Q: What surface does this nanobody cover on its target, a DNA methylase from a Nitrospirota bacterium, or possibly one domain of it?

Target sequence: MTDAERLLWLKICRKQLKGYQFYRQKIIGNYIADFYCPKAKLIIELDGGQHYSGERKWKDRVRDEYMRSMGIKVLRFSDKEIFRNLRGIIEEIWSYLYL

Starting binder: EVQLAESGGGLVEPGGSLRLSCAASGRTSNILNLGWGRQAPGKQRELVATINRYGPIKYVDSVKGRFTISRDNAKNTVYLQMNSLKPEDTAVYYCNAYLIGDDLDPYESWGQGTQVTVSS

Computed backbone of the complex, before any changes:
């Protein structure tokens, strides 16, 4: 678990409001989601420090399209965003978890 | 700490209307969503309408088209216009706030409640 993943996990784990629980490394089809909230049908993916652009971007698009076909929303953040704007990321995540 | 003060409850006939108000005070800068929940006798409290600080509004299906949530940005006040009221809308209505604290932990705050009774 990267430093960015650890930081985000500390803020969303065990913060169960109205049954919105996150799981780490959840298997969905042929993919493993970094974080998944079943009640919200929400996946959060963190792009680690890896800057592999071509093949990685194609695989991410295929993965995201598979999840979307299952009715699952995917939020993708970079490690830089996690460290620079954690509050904004937390606010965005929680905006999907009410009602 | 945030304080929520509701008003506007009462007794109405079926088909009638009521307007609820909720004033938020205290550390209101931490509020992400304002909204309304209700608790009917013998039932769990449920959220019925919310408005996000950036504008988006959500309703549960049972009140769509009948209830309208709105906000006065200058007063940190949220309103619930309830039209076409039915006996099944009878409940204590609570103002609700979803907050992101300074430690980035989410939490809820609830008001004291105001009784709405729809009786034929």
């Amino acid at each position: 678990m990267t430093d960015a993943e650890r930081l985000l996990w500390l803020k969303i784990c065990r913060k169960q409001l109205k049954g919105y629980q996150f799981y780490r490394q959840k298997i969905i089809g042929n993919y493993i989601a970094d974080f998944y909230c079943p009640k919200a049908k929400l996946i959060i993916e963190l792009d680690g420090g890896q800057h592999y652009s071509g093949e990685r971007k194609w695989k991410d698009r295929v993965r995201d399209e598979y999840m979307r076909s299952m009715g699952i929303k995917v939020l993708r953040f970079s490690d830089k965003e996690i460290f620079r704007n954690l509050r904004g990321i937390i606010e965005e995540i929680w905006s999907y978890l009410y009602l | 700490e945030v304080q929520l003060a509701e008003s506007g409850g009462g007794l109405v006939e079926p088909g009638g209307s009521l307007r609820l108000s909720c004033a938020a005070s205290g550390r209101t800068s931490n509020i992400l969503n304002l909204g309304w929940g209700r608790q009917a006798p013998g039932k769990q409290r449920e959220l019925v309408a919310t408005i996000n600080r950036y504008g988006p509004i959500k309703y549960v299906d049972s009140v769509k088209g009948r209830f309208t949530i709105s906000r006065d940005n200058a007063k940190n006040t949220v309103y619930l216009q309830m039209n076409s009221l039915k006996p099944e809308d009878t409940a204590v209505y609570y103002c609700n706030a979803y907050l992101i604290g300074d430690d980035l932990d989410p939490y809820e705050s609830w008001g004291q409640g105001t009784q709405v009774t729809v009786s034929s």

A: It covers the target's C-terminal helix and tail, from L86 to L99, and a neighbouring stretch from K11 to K18. Hydrophobic side chains such as L17, W94 and Y98 lie among charged ones such as R87 and E91. Numbering is sequential along each chain, with no antibody scheme. Every structure and outcome here is computed, and none is measured.

Q: The baseline is the best design so far, initially the starting binder. Does N52Y+I100S+L104D send binding up, down, or leave it flat?

A: In CDR2, N52 grazes target S95 and Y98. In CDR3, I100 packs against target R87, I90 and W94, its backbone hydrogen-bonding to R87, and L104 against K11, L86 and R87. Predicted binding goes far down, with no reliable pose. Making two hydrophobic contacts polar is a plausible cause, though the replacements cannot be separated.

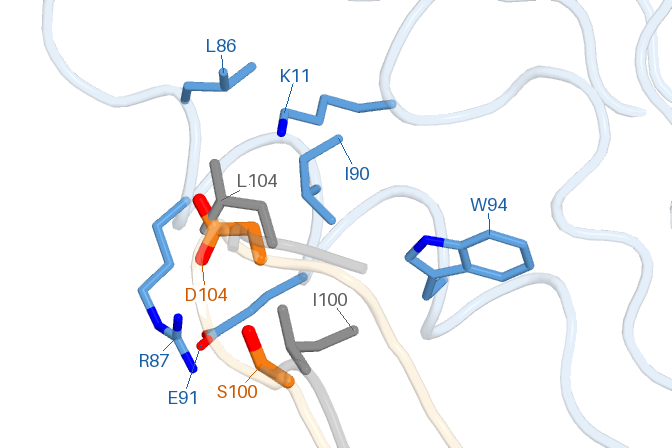
L104D and I100S on the baseline pose near target L86, R87, I90 and W94, with old side chains gray, new ones orange and target residues blue. These views use one predicted model apiece and draw its polar contacts as dashes; some don't hold up in repeat predictions, and the text doesn't count them.

Q: Does Y98W bind more tightly or more loosely than the baseline?

A: The binder's Y98, in CDR3, rests on target L17 and the target's own Y98. Predicted binding is about the same, so the baseline stays. Tryptophan keeps target Y98 and trades L17 for K18, suggesting that a larger ring fits but adds little.

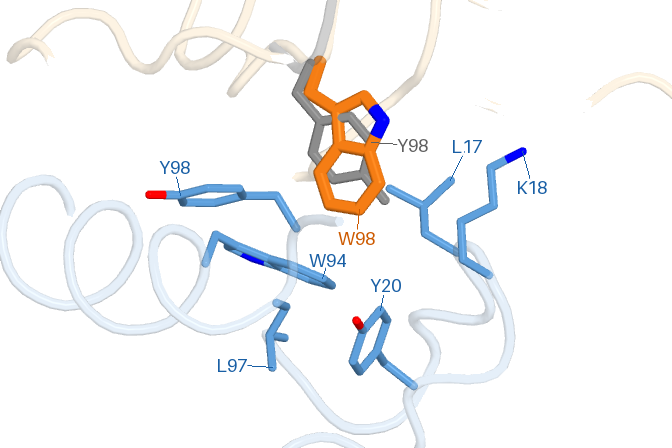
Binder Y98W near target L17, K18 and Y98.

Q: Is P56A a stronger or a weaker candidate?

A: P56, in CDR2, only brushes target Y98. The variant is predicted to be stronger and becomes the baseline. Alanine packs against target Y96, and binder N33 gains a hydrogen bond to the backbone of target S95, although binder Y54 and I100 lose theirs to E91 and R87. Removing the rigid proline may let the loop settle against the helix end.

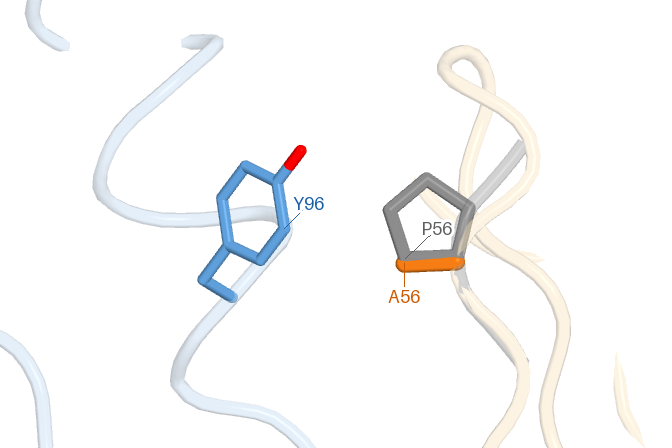
P56A beside target Y96, with the old binder laid onto the new pose.

Q: Is binding better after N33H, or not?

A: N33, in CDR1, makes that bond to target S95 and packs against S95 and Y98. Predicted binding is far worse. Histidine keeps these contacts and also bonds to the backbone of target W94, but binder L32 loses target S95, while binder L47 and T50 lose target Y98. The bulkier ring may push its neighbours away.

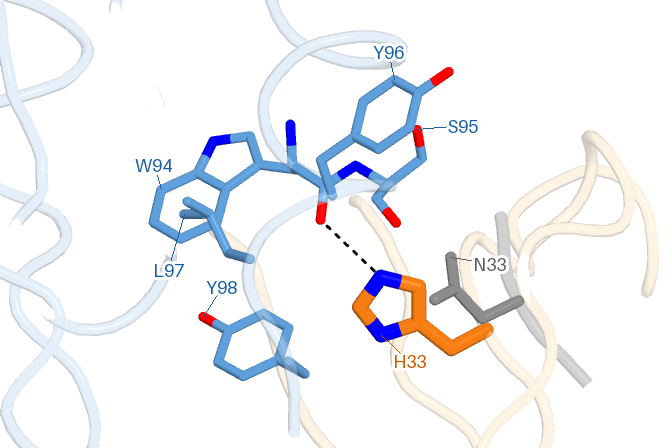
N33H near target W94, S95 and Y98.

Q: Does Y59F+Y98F+D102E help or hurt?

A: Y59 in CDR2 grazes target L99, binder Y98 now packs against target W94 and Y98, and D102 in CDR3 grazes R87. Neither, by prediction, so the baseline stays. F59 and E102 remain peripheral, while F98 adds target L17 and a few contacts slip elsewhere. The tyrosine hydroxyls seem dispensable.

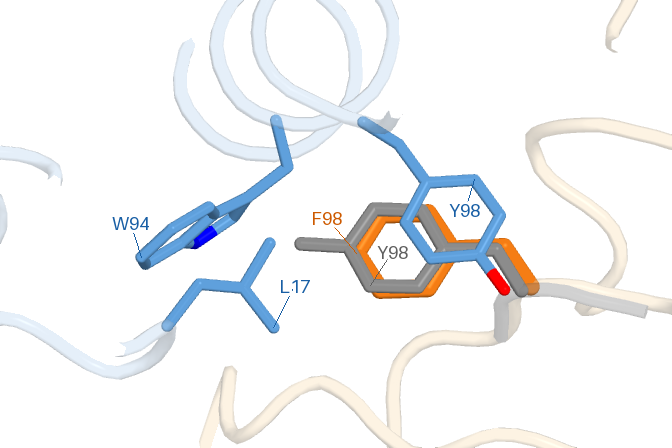
Binder Y98F near target L17, W94 and Y98.

Q: Up, down, or flat for I100H+D105E+E108V?

A: Within CDR3, I100 packs against target E91 and W94, D105 forms a salt bridge with K15, and E108 hydrogen-bonds to and leans on target Y98. Predicted binding is far down, and no dependable pose emerges. A polar ring beside target W94 or the loss of the E108 carboxylate could be responsible, but neither is isolated.

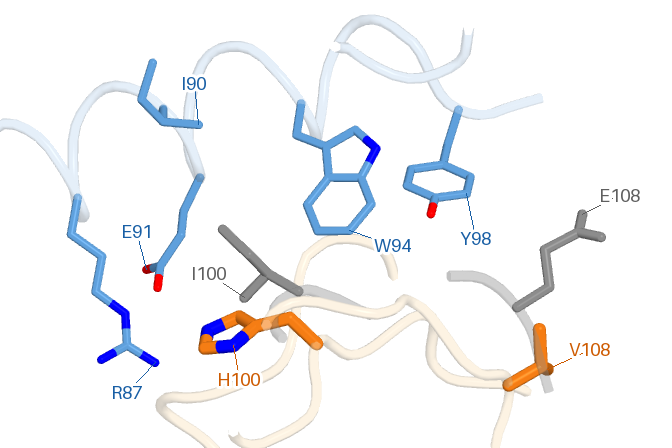
I100H and E108V near target E91, W94 and Y98.

Q: Does P106K bind more tightly or more loosely?

A: P106, in CDR3, nestles against target L17 and W94. The prediction is much looser binding, without a convincing pose. Lysine likely suits this hydrophobic spot poorly, brings positive charge to an already basic region, and gives up proline's restraint on the loop.

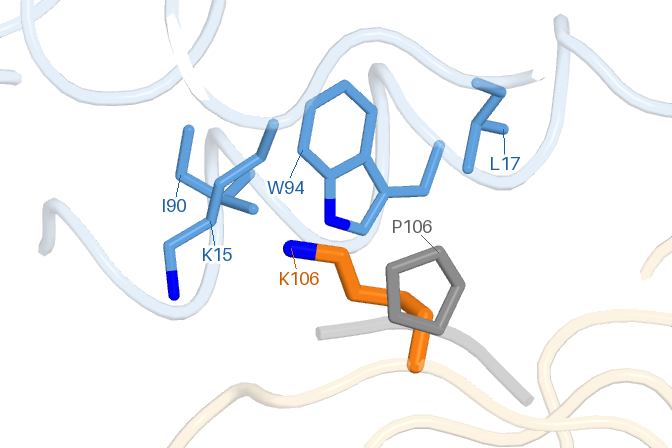
P106K on the baseline pose near target K15, L17 and W94.

Q: Is E108G a stronger or a weaker candidate?

A: E108 has its hydrogen bond and packing with target Y98. The variant is predicted to be weaker. Glycine makes no lasting contact, and binder I100 loses target W94, so the glutamate may help hold CDR3 in place.

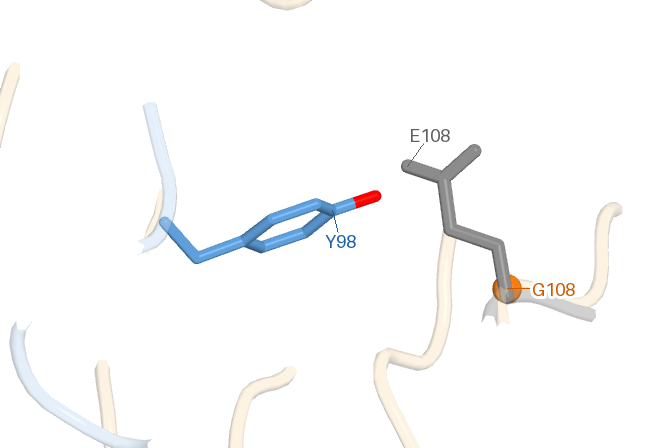
E108G beside target Y98.

Q: Is binding better after L34M+K58A+G101D, or not?

A: L34 in CDR1 has no stable target contact. K58 in CDR2 hydrogen-bonds to the backbone of target Y96 and packs against L99, and the backbone of G101 in CDR3 bonds to target R87. Predicted binding is better, and this becomes the baseline. M34 stays off the target, A58 keeps L99, and D101 only grazes R87. Binder N30 gains a hydrogen bond to target R87, N33 gains one to the backbone of target Y98, and N52 reaches target L99, though some packing is lost. A shorter residue 58 may make room for the target's tail, but no single replacement can be credited.

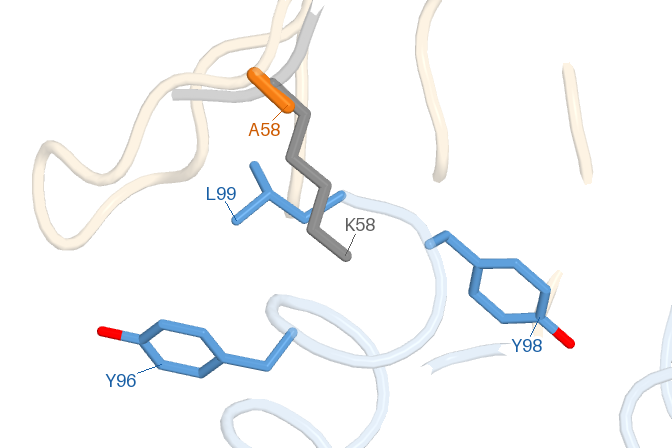
K58A near target Y96, Y98 and L99.

Q: Does P106T help or hurt?

A: P106 now touches target L17, W94 and Y98. It is predicted to hurt. Threonine keeps L17 and W94 and bonds to the backbone of target Q16, but the pose shifts, and binder N33 trades its bonds to the target's S95 and Y98 backbone for one to W94. Proline's shape probably helps position the whole binder.

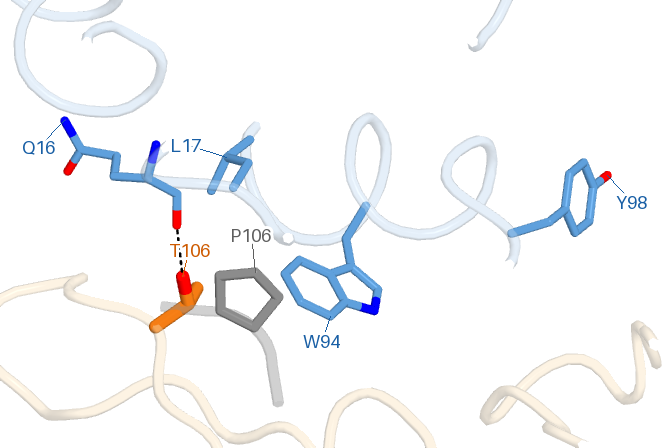
P106T near target Q16, L17, W94 and Y98.

Q: Up, down, or flat for L32F?

A: L32, in CDR1, lies against target E91 and W94. Far down, the prediction says. Phenylalanine keeps both partners and CDR3 gains bonds to target R87, yet binder N33 loses target S95 and Y54 loses Y96. The larger ring may lever the binder off the helix end.

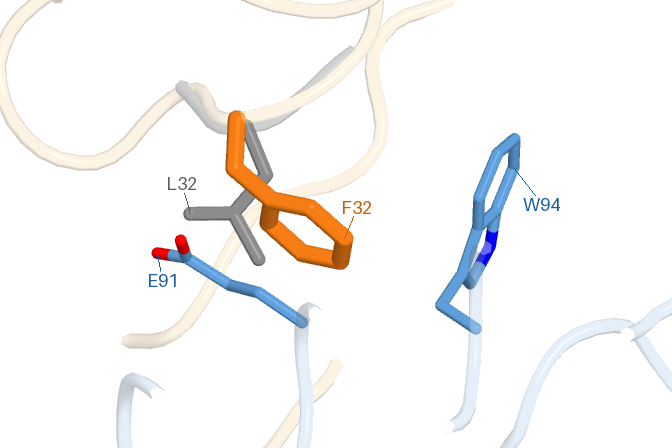
L32F beside target E91 and W94, with the old binder laid onto the new pose.

Q: Does L32V+D102Y+P106G bind more tightly or more loosely?

A: L32 and P106 both contact target W94, along with their other partners, while D102 skims R87. Much looser binding is predicted. V32 swaps target W94 for S95, Y102 stays marginal, and G106 merely brushes L17. Uncovering W94 at two positions may outweigh the hydrogen bonds gained elsewhere.

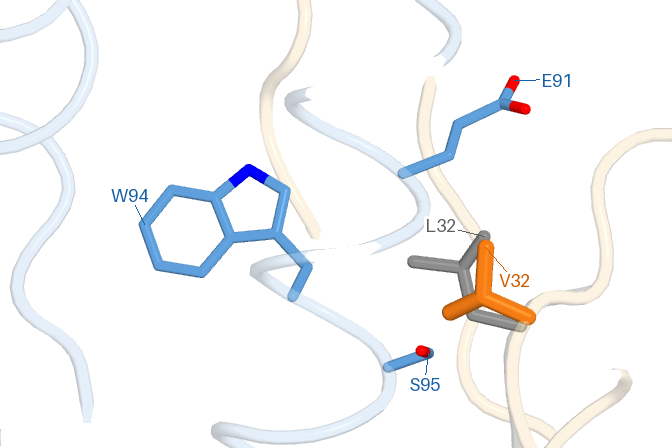
L32V near target E91, W94 and S95.

Q: Is A56Q a stronger or a weaker candidate?

A: A56 sits against target Y96 and L99. The variant is predicted to be far weaker. Glutamine loses both and just reaches target S95, while binder Y98 loses a hydrogen bond to target K18. A long polar side chain probably cannot fit where the methyl group does.

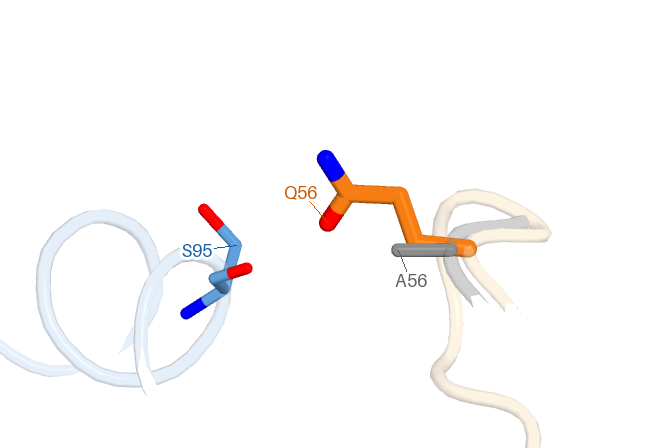
A56Q beside target S95, with the old binder laid onto the new pose.

Q: Is binding better after L32H+I100L+P106L, or not?

A: L32 and I100 share target E91 and W94, and P106 covers L17, W94 and Y98. Predicted binding is far worse, with no trustworthy pose. Three contacts with W94 change together, which may spoil the fit, though each replacement's share is unknown.

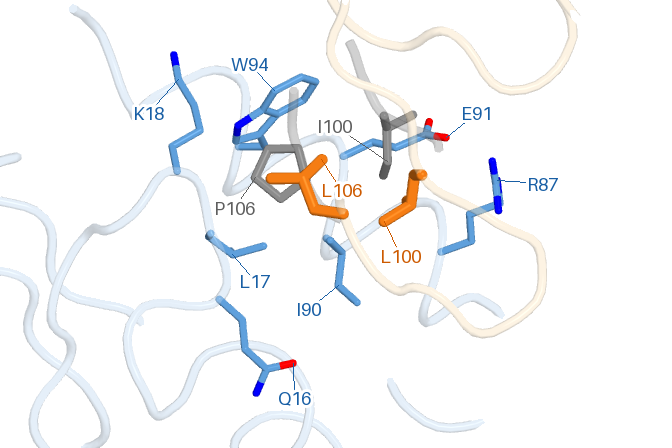
P106L and I100L near target L17, E91 and W94.

Q: Does N52L+I100L+L104A help or hurt?

A: N52 bonds to the backbone of target S95 and packs against S95 and L99. I100 touches target E91 and W94. L104 lies among target K11, L86, R87 and I90 and makes a backbone hydrogen bond with W94. The set is predicted to hurt greatly, leaving no credible pose. Leucine cannot make asparagine's side-chain bond and alanine cannot fill leucine's space, so either could contribute.

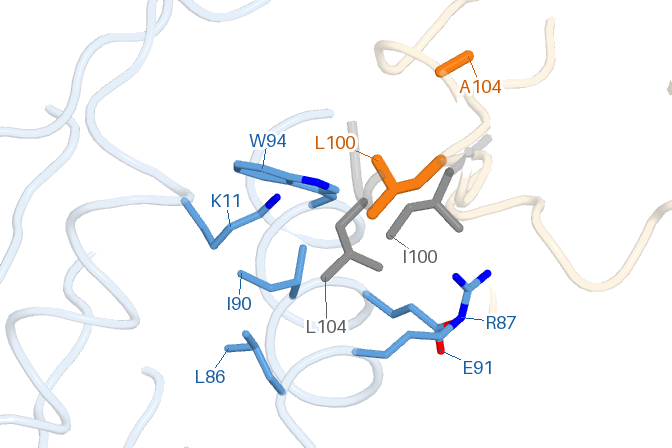
L104A and I100L on the baseline pose near target L86, R87, I90 and W94.

Q: Up, down, or flat for N52M+L104V+P106M?

A: N52 holds target S95 and L99, L104 the patch around L86 and I90, and P106 the one around L17 and W94. Predicted binding goes far down. M52 moves to target W94, V104 keeps L86, R87 and I90, and M106 keeps L17 and W94. The pose shifts, binder N33 loses its bonds to the target backbone, and binder R53 approaches the like-charged target R87. Hydrophobic contact alone seems insufficient to preserve the alignment.

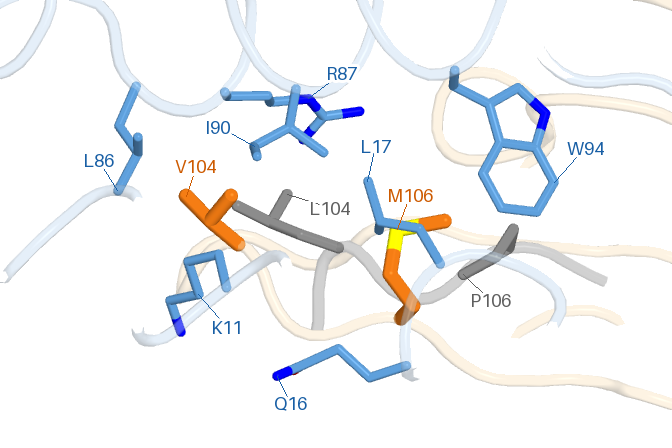
L104V and P106M near target L17, L86, I90 and W94.

Q: Does Y98L bind more tightly or more loosely?

A: Binder Y98 packs against target L17 and Y98 and hydrogen-bonds to K18. Predicted binding is about equal, so the baseline stays. Leucine contacts target W94 and Y98, and binder E108 picks up L17, though a few other contacts lapse. Hydrophobic bulk appears sufficient here, aromatic or not.

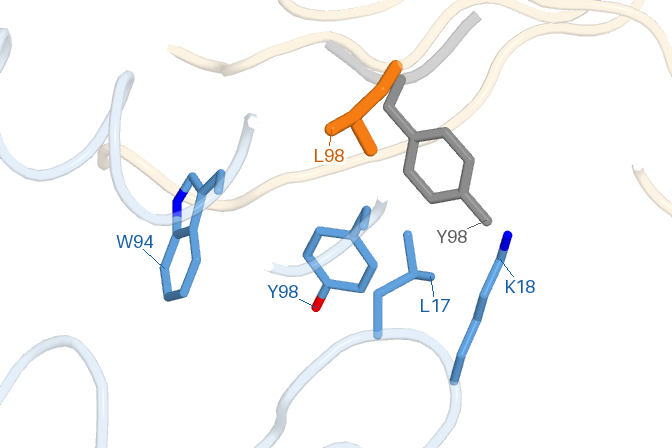
Binder Y98L near target L17, K18, W94 and Y98.

Q: Is D105E a stronger or a weaker candidate?

A: D105 now forms a salt bridge with target R14. The two are predicted to be equivalent, and the baseline stays. Glutamate keeps the bridge, suggesting that either length works. This also makes D105E a less likely cause of the drop with I100H+D105E+E108V, although that variant had a different baseline.

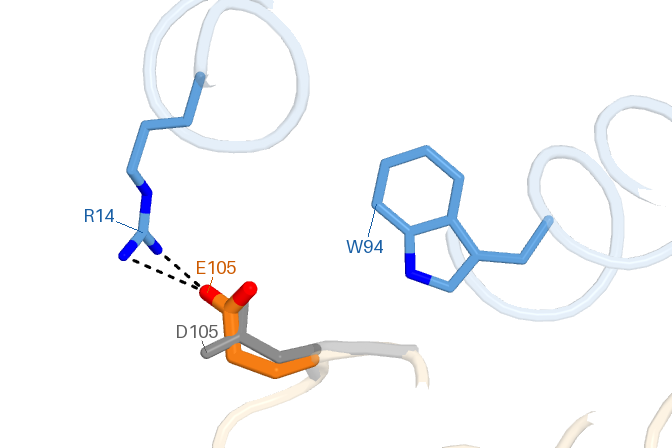
D105E near target R14 and W94.

Q: Which design comes out best overall?

A: The one carrying L34M+P56A+K58A+G101D. It is predicted to bind far better than the starting binder, with a confidently modelled interface.

Final binder: EVQLAESGGGLVEPGGSLRLSCAASGRTSNILNMGWGRQAPGKQRELVATINRYGAIAYVDSVKGRFTISRDNAKNTVYLQMNSLKPEDTAVYYCNAYLIDDDLDPYESWGQGTQVTVSS

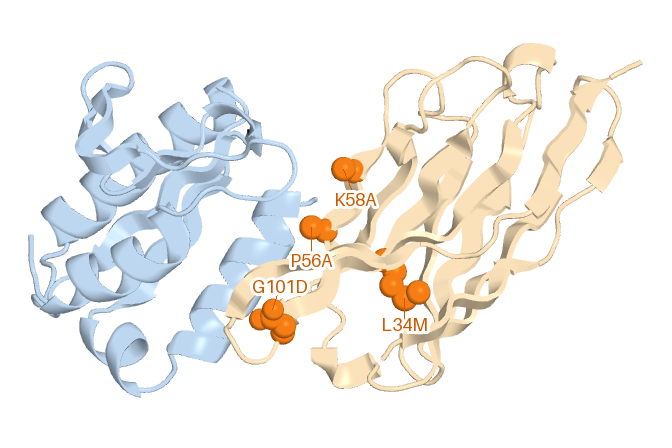
The whole final complex, with the target pale blue, the binder pale orange and side chains that differ from the start as orange spheres.

Q: What does this target want from a binder?

A: The predictions favor closely fitted hydrophobic side chains around target W94, supplied by binder L32, I100 and P106, with L104 covering target L86 and I90. At the helix end they favor compact hydrogen-bonding residues, binder N33 and N52, against the backbone of target S95, and a small alanine at 56 against target Y96 and L99. The evidence is most direct for positions 32, 33, 56 and 106, since 52, 100 and 104 change only in combinations, as does the alanine at 58.

Around this core, the modelled charges are complementary: binder R53 pairs with target E91, D105 with R14, and E108 with K18. Binder position 98 tolerates several large hydrophobic residues, and 105 takes either acid. The predictions argue against larger rings at 32 or 33, a long polar residue at 56, removing the side chain at 108, and replacing P106. New hydrogen bonds do not appear to compensate for disturbing the fit along the helix.